The target is a minor tail protein, or possibly one domain of it.

Target sequence: MSELAASLERIVTALEAAGVSATTDARNLNPPCAWVTVADVTTPTLCGGYQVRAAVCLIAGDFGSGQSLGALGELLDKAAEVVTFDEPVKPMTVTPPGVGVALPALVITTTT

Starting nanobody, numbered sequentially along the chain: EVQLVESGGGLVQAGGSLRLSCVASGISISRAIMAWYRQPPGNERDWVATIIGSRIFYADSVKGRFTVSRDNAKNTLYLQMNSLEPEDTATYYCWDMEFNIWGQGTLVTVSS

Backbone model:
Amino acid sequence: MSELAASLERIVTALEAAGVSATTDARNLNPPCAWVTVADVTTPTLCGGYQVRAAVCLIAGDFGSGQSLGALGELLDKAAEVVTFDEPVKPMTVTPPGVGVALPALVITTTT
Amino acid sequence: EVQLVESGGGLVQAGGSLRLSCVASGISISRAIMAWYRQPPGNERDWVATIIGSRIFYADSVKGRFTVSRDNAKNTLYLQMNSLEPEDTATYYCWDMEFNIWGQGTLVTVSS
């Protein structure tokens, strides 16, 4: 729970410092927010050490209010200040553990 | 009530160019999160590009050759496709994130 969890929590801390509500725990989602989880763990390099690729899933709240789209754009702009975008951002659906439905999200892939 | 209508597809020689249009009704594209996808014959639908506010993200396979733009006065999203290759042959769709609405698609065929 361990060094992977610590890596994700550093991302959460950076996002919150930029004004993005964030959590690694899907039970605590309070959209609009970022759900931060592991996307991939790379193998050791020649110098040793592991890199964690994280998924920063920007989740809007109530669709149909008109504010959910503005909120996603603002979250994206704030996240860009504190994390790298290692891949192009595309819309996806995510199903966080313990959530009963798939949620639309913008997914940022970043390396710690 | 929300509708997206693609047009501008056709037959073109390799190295050529086409401009696709996606006319929206029932939503305003100025604040929408939208994407272009394509479905090659006999294959799954592939993501091509996303537009979010002033940010545009492209799939690696089209980056530098394709350009997305908006005309807010005409409520139209464009995909300018340059340096076309036979591998770009597909039905092209525009998509809106908020309502999960697709257009009917427009066929692009690139001959060698």

All structures and binding effects here are computed, not measured.

Step 1. The binder's Ile52, in CDR2, packs against the target's Leu76 and Leu106, and Glu98, in CDR3, against Leu69. What's the binding verdict on Ile52Leu with Glu98Asp?

Prediction: Unfavorable, with weaker binding. Asp98 hydrogen-bonds to the target's Gly64, Gly66 and Ser68, but Leu52 trades Leu76 for Leu69, and the binder's Thr50 loses its hydrogen bond to the target's Val89. This step cannot separate the two mutations.

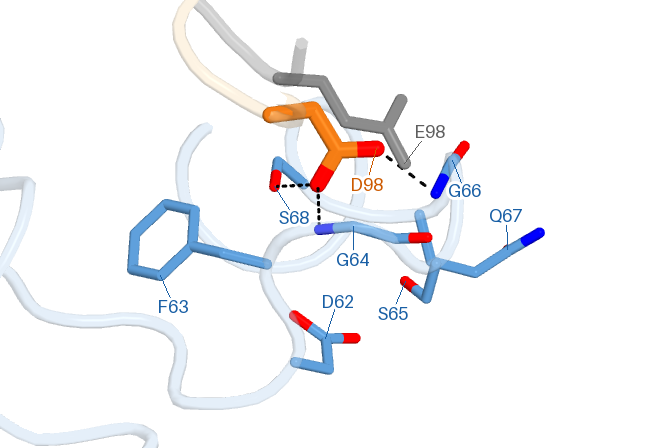
Glu98Asp near target Phe63, Gly64, Gly66 and Ser68, with the old side chain gray, the new one orange and target residues blue. Each close-up shows one of several predicted models, with close polar atoms joined by dashes; the discussion ignores those that don't recur across predictions.

Step 2. The binder's Met97, in CDR3, nestles among the target's Leu72, Pro91, Pro104, Ala105 and Leu106. Does Met97Phe gain or lose affinity against the starting design?

Prediction: It loses a great deal, and no reliable complex emerges. In this setting, a rigid ring may fit poorly where flexible methionine could adapt.

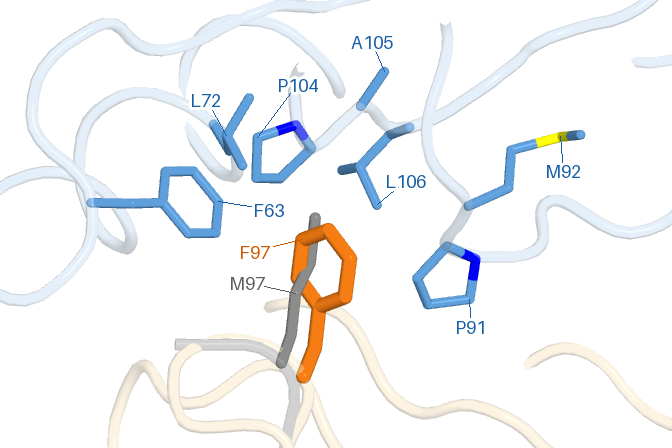
Met97Phe with target Leu72, Pro91, Pro104 and Leu106.

Step 3. The binder's Arg31, in CDR1, only grazes the target's Leu69. Does Arg31Thr, together with Met97Phe in that hydrophobic pocket, enhance affinity?

Prediction: No, it is greatly diminished. Thr31 still grazes Leu69, while Phe97 occupies the pocket without reaching Leu106, and Thr50 loses its bond to Val89. Given step 2, the ring is the likely cause.

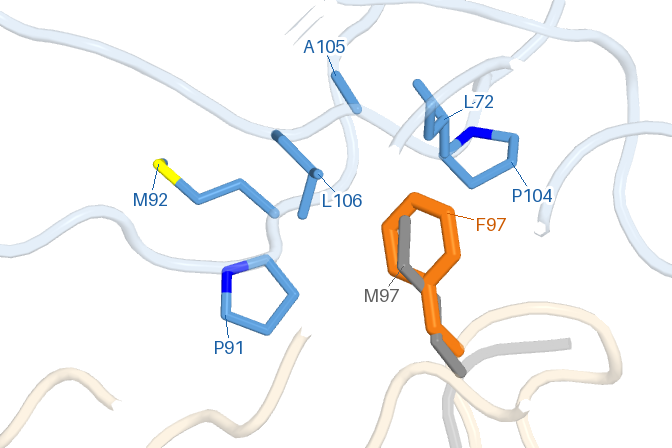
Met97Phe among target Leu72, Pro91, Pro104 and Ala105.

Step 4. The binder's Arg55, in CDR2, rests on the target's Leu76 and forms a salt bridge with Asp77. Nearby Tyr58 brushes the target's Pro88, while Arg31 and Glu98 meet Leu69. What's the verdict on Arg31Ile, Arg55Tyr, Tyr58Phe and Glu98Trp?

Prediction: Much weaker binding, with no dependable placement on the target. Tyrosine cannot form the salt bridge and tryptophan adds bulk, but any of the four could contribute.

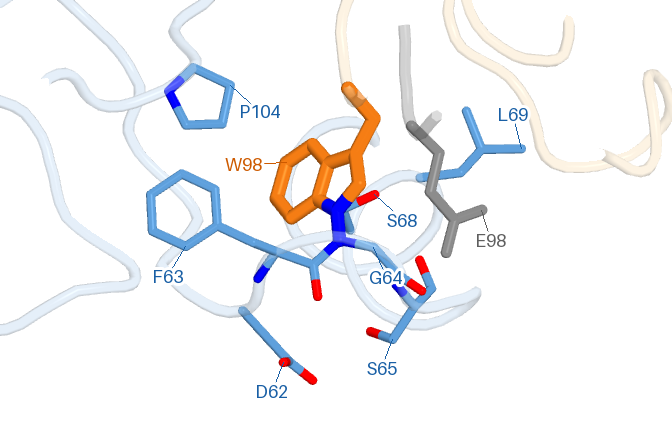
Glu98Trp near target Phe63, Gly64, Ser68 and Leu69.

Step 5. Arg31 has only its glancing contact with Leu69. Does Arg31Thr alone gain or lose affinity?

Prediction: Neither; affinity is about conserved. Threonine makes the same light contact, which suggests that the long, charged side chain adds little. The starting design remains the best so far.

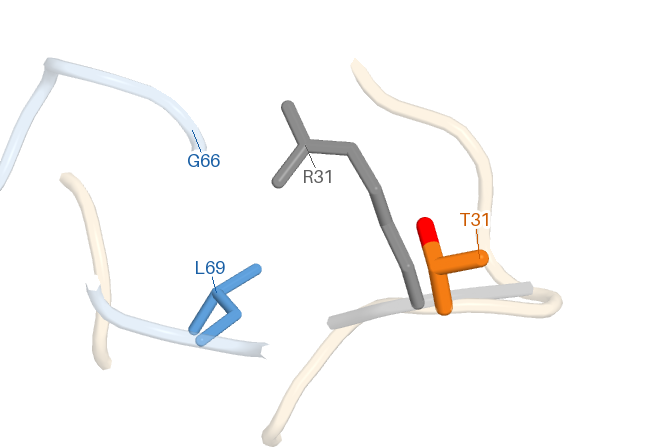
Arg31Thr beside target Gly66 and Leu69.

Step 6. The binder's Trp95, in CDR3, lies against the target's Pro91, with Met97 in the pocket and Arg31 and Glu98 at Leu69. Do Arg31Tyr, Trp95Leu, Met97Ile and Glu98Trp enhance affinity?

Prediction: No, it falls sharply, and the binder's position becomes uncertain. Reshaping so much of CDR3 may spoil its fit, including the favorable meeting of an aromatic face with proline.

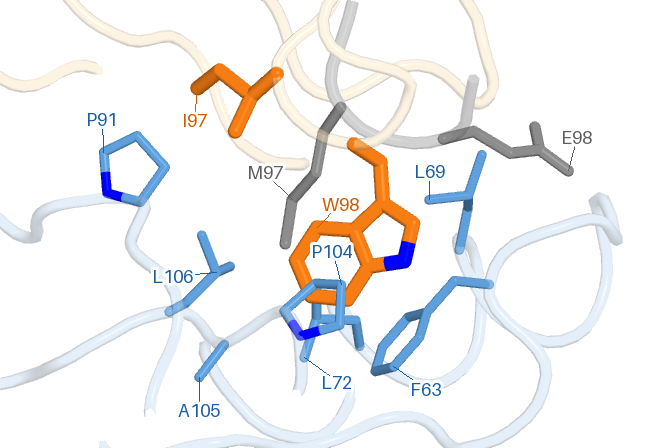
Glu98Trp and Met97Ile with target Phe63, Leu69, Leu72 and Pro91.

Step 7. In the binder's CDR2, Thr50 bonds to the target's Val89 backbone and touches Pro91, while Phe57 contacts Leu76, Phe85, Pro88 and Val89. What's the verdict on Thr50Ser and Phe57Tyr, with Arg31Leu and Glu98Ala at Leu69?

Prediction: Far weaker binding, without a convincing complex. Losing threonine's methyl or adding a hydroxyl among nonpolar residues could be costly, though neither change is isolated.

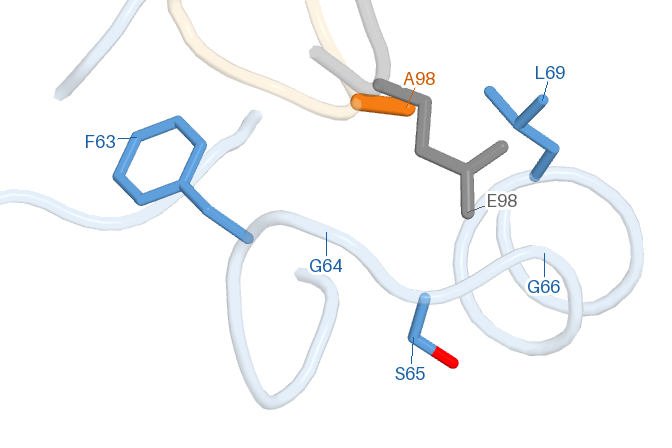
Glu98Ala near target Phe63, Gly64 and Leu69.

Step 8. Ile52 spans the target's helical Leu76 and strand residue Leu106. Does Ile52Met gain or lose affinity?

Prediction: It loses affinity. Met52 reaches Leu69, Leu72 and Leu106 but leaves Leu76, as does the binder's Phe57, and Thr50's hydrogen bond disappears. Although other contacts form, compact, branched isoleucine seems to seat this design better.

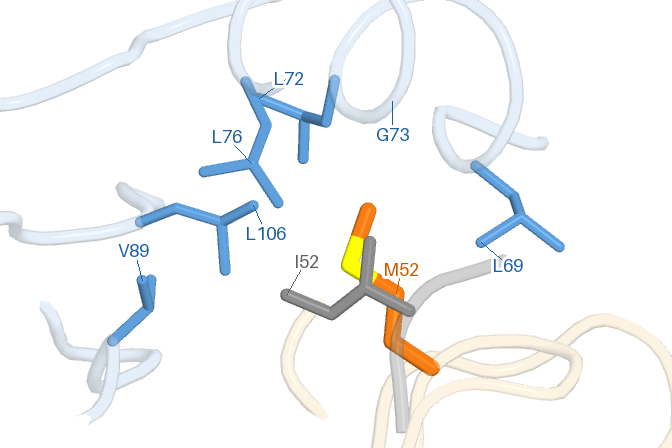
Ile52Met among target Leu69, Leu72, Leu76 and Leu106.

Step 9. The binder's Ile33, in CDR1, presses on the target's Leu69, Leu72 and Leu106, and Trp95 covers Pro91. Does Ile33Arg with Trp95Ala enhance affinity?

Prediction: No, it is much diminished, and no trustworthy arrangement is found. A charge among leucines and the removal of a large ring are both plausible causes.

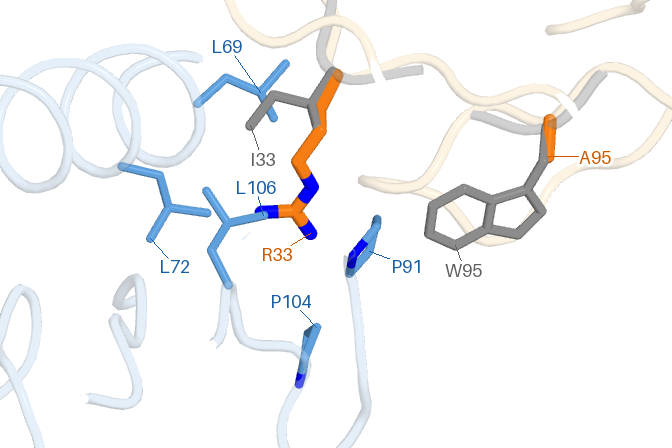
Ile33Arg and Trp95Ala, laid onto the earlier design's pose, with target Leu69, Leu72, Pro91 and Leu106.

Step 10. Glu98 leans on the target's Leu69. What's the verdict on Glu98Asp alone?

Prediction: Favorable, with stronger binding, making this the best design so far. Asp98 keeps Leu69, adds Phe63 and hydrogen-bonds to the backbone of Gly64 and Gly66, including a backbone-to-backbone bond with Gly64. The shorter side chain probably lets CDR3 settle against this target loop. The comparison also points to Ile52Leu as the liability in step 1.

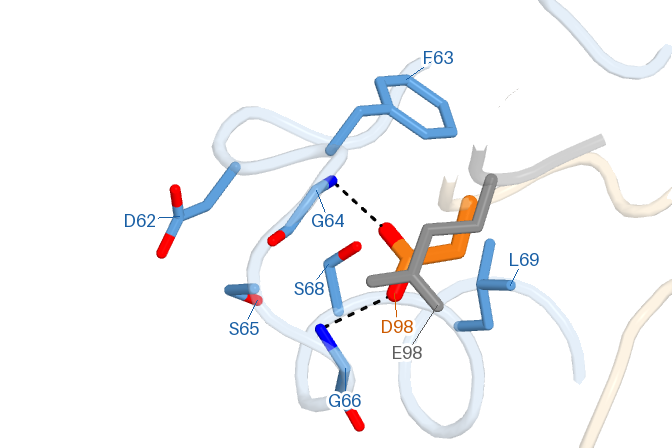
Glu98Asp with target Phe63, Gly64, Gly66 and Leu69.

Step 11. Asp98 now holds that loop, and Arg31 skims the target's Leu69 and Gly70. Does Arg31Gln with Asp98Glu gain or lose affinity against the best design so far?

Prediction: It loses affinity. Gln31 stays peripheral. Glu98 still bonds to Gly64 and Gly66 but gives up Phe63 and the backbone-to-backbone bond, so its extra length is the likelier problem.

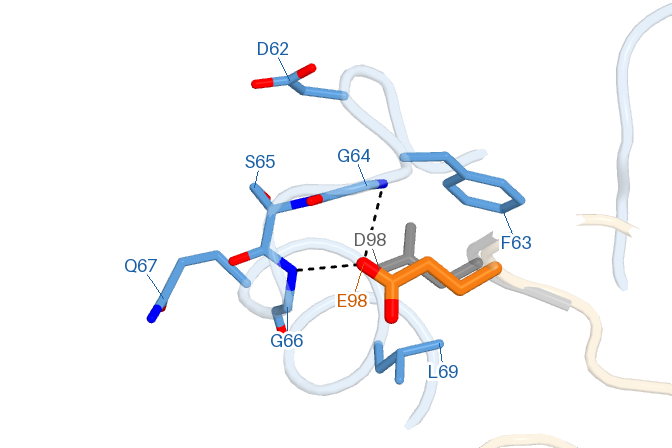
Asp98Glu with target Phe63, Gly64, Gly66 and Leu69.

Step 12. The binder's Ser28, in CDR1, has no lasting target contact, and Met97 now touches Phe63, Leu72, Pro104, Ala105 and Leu106. Does Ser28Asp with Met97Phe enhance affinity?

Prediction: No, it is comparable, and neither mutation is kept. Asp28 stays clear of the target, while Phe97 retains methionine's partners and adds Ser68 and Pro91. Perhaps Asp98 positions CDR3 to accept a ring that was costly before, though Ser28Asp could also matter.

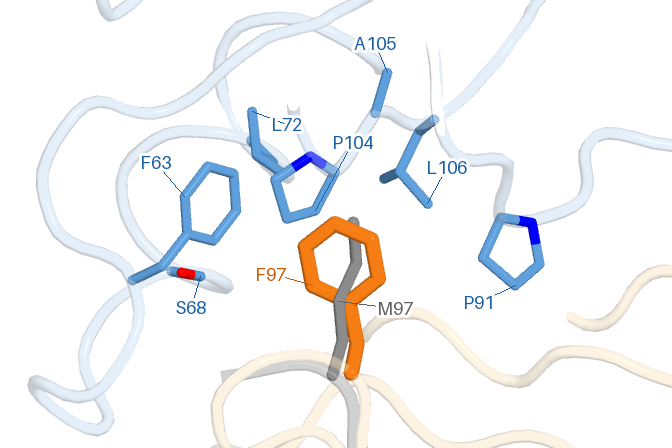
Met97Phe among target Phe63, Ser68, Leu72, Pro91 and Leu106.

Step 13. Ile52 still bridges Leu76 and Leu106, and Arg31 skims Leu69 and Gly70. What's the verdict on Arg31Thr with Ile52Met?

Prediction: Much weaker binding. Thr31 brushes Leu69, and Met52 adds Leu69 and Leu72, but the binder's Ile33 loses Leu106 and its Phe57 loses Phe85 and Pro88. Steps 5 and 8 suggest that the methionine is responsible, perhaps by unsettling its neighbors.

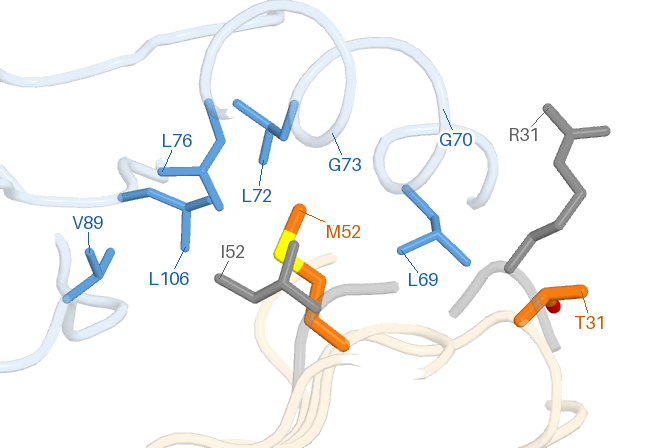
Ile52Met and Arg31Thr with target Leu69, Gly70, Leu72, Leu76 and Leu106.

Step 14. The binder's Met34, in CDR1, has no regular target contact; Arg31, Ile52 and Met97 sit as before, at Leu69, at Leu76 and Leu106, and in the pocket. Do Arg31Thr, Met34Ile, Ile52Met and Met97Phe together gain or lose affinity?

Prediction: They gain affinity, and all four join the best design so far. Met52 meets Leu69, Leu72 and Leu106, and Phe97 meets Leu72, Pro91, Pro104 and Ala105. In the binder's framework, Tyr37 bonds to Pro91's backbone and Trp47 adds Val89 and Pro91. Only Met34Ile and Met97Phe distinguish this from step 13. Ile34 stays off the target but might adjust the fold, or Phe97 might complement Met52; the contacts do not settle which.

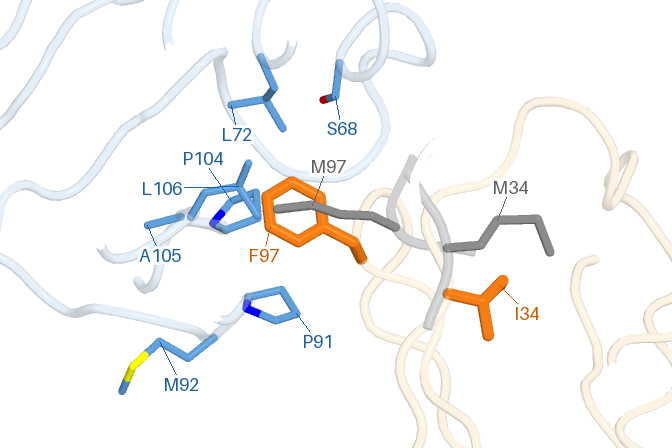
Met97Phe and Met34Ile with target Leu72, Pro91, Pro104 and Ala105.

Step 15. Phe97 fills the pocket, and Asp98 now bonds to the target's Gly64 and Ser68. Does Phe97Tyr with Asp98Glu enhance affinity?

Prediction: No, it drops steeply. Tyr97 bonds to the backbone of the target's Ala60 and Pro104 but leaves Pro91. Glu98 makes new loop bonds but loses the backbone-to-backbone one. The added hydrogen bonds may not repay the cost of burying polar groups and shifting CDR3.

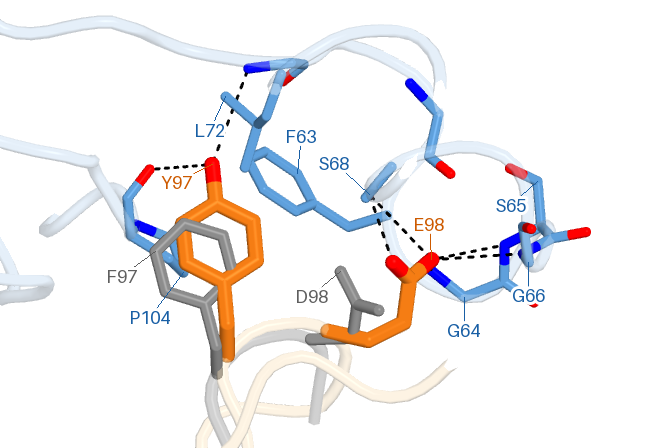
Phe97Tyr and Asp98Glu with target Ala60, Phe63, Gly64, Ser68 and Pro104.

Step 16. The binder's Gly53 and Tyr58, in CDR2, lightly touch the target's Leu69 and Pro88 respectively. In CDR3, Asp98 bonds to Gly64 and Ser68, and Phe99 rests on Gly64. What's the verdict on Gly53Tyr, Tyr58Asn, Asp98Gly and Phe99Ile?

Prediction: Far weaker binding, with no well-defined complex. Removing the aspartate side chain or crowding position 53 could explain it, but the mutations cannot be separated.

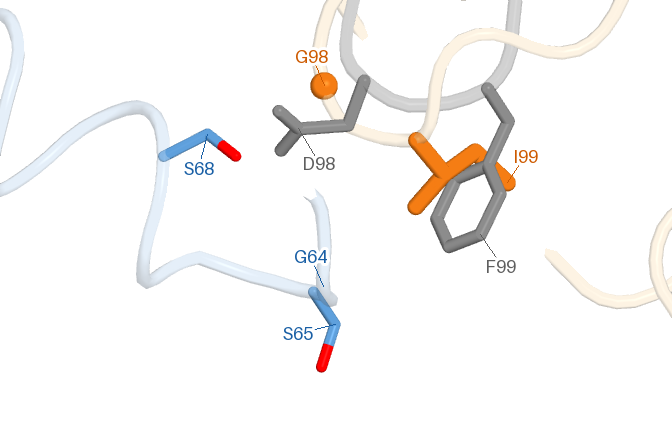
Asp98Gly and Phe99Ile near target Gly64, Ser65 and Ser68.

Step 17. Arg55 pairs with the target's Asp77, and Phe97 sits between Leu72, Pro91, Pro104 and Ala105. Does Arg55Glu with Phe97Ser gain or lose affinity?

Prediction: It loses heavily, and the binder has no reliable placement. Glutamate would repel Asp77, and serine would leave the pocket largely empty; either might suffice.

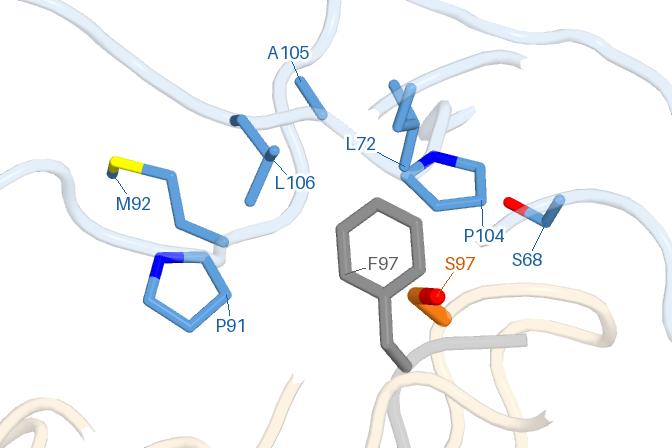
Phe97Ser with target Leu72, Pro91, Pro104 and Leu106.

Step 18. The binder's Ala32, in CDR1, makes no consistent target contact, and Phe99 lies on the target's Gly64. Does Ala32His with Phe99Met enhance affinity?

Prediction: Yes, it is enhanced, and both mutations are kept. His32 remains off the target, and Met99 only grazes Phe63 and Gly64, so their own contacts do not explain the gain. The effect may be indirect: Phe97 now reaches Leu106, and Arg55 touches the target's Gly73 and bonds to its backbone.

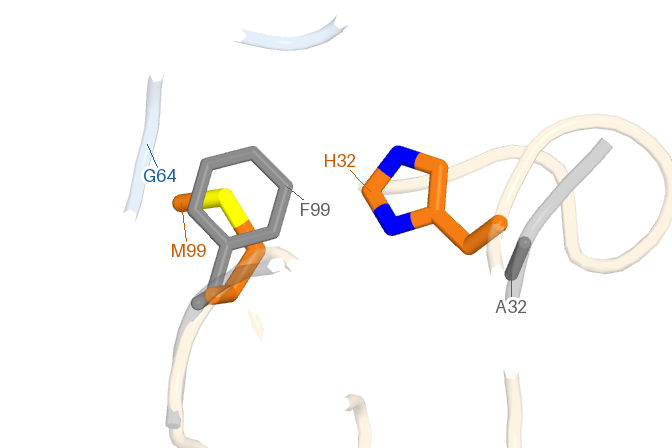
Phe99Met and Ala32His with target Gly64.

This is the best design overall, with a confidently modelled interface and far stronger predicted binding than the start. It carries Arg31Thr, Ala32His, Met34Ile, Ile52Met, Met97Phe, Glu98Asp and Phe99Met.

Final sequence: EVQLVESGGGLVQAGGSLRLSCVASGISISTHIIAWYRQPPGNERDWVATIMGSRIFYADSVKGRFTVSRDNAKNTLYLQMNSLEPEDTATYYCWDFDMNIWGQGTLVTVSS

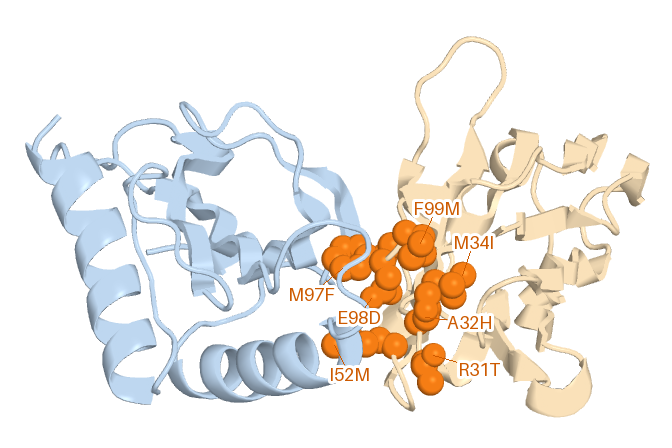
The whole final complex, with the target pale blue, the binder pale orange and side chains that differ from the start as orange spheres.

So what does this target want? The predictions favor nonpolar side chains at binder positions 33, 52, 57 and 97, covering the target's helical Leu69, Leu72 and Leu76 and the neighboring Pro91, Pro104 and Leu106. Ile52 with Met97 works in these models, as do Met52 and Phe97 together alongside Ile34 and Asp98, but importing either residue alone brings no gain. The binder's Trp47, Thr50 and Trp95 enclose the target's Pro91, with Tyr37 bonding to its backbone.

At the edges, the predictions favor a short acid at binder position 98, against the target's Gly64 and Ser68, and they retain arginine at 55, opposite Asp77. Position 31 tolerates threonine, and His32 with Met99 helps as a pair. They argue against glutamate at 98 and, less certainly because the mutations came in groups, against bulk at 98, polar residues at 33 or 97, shrinking Trp95 and removing the positive charge at 55.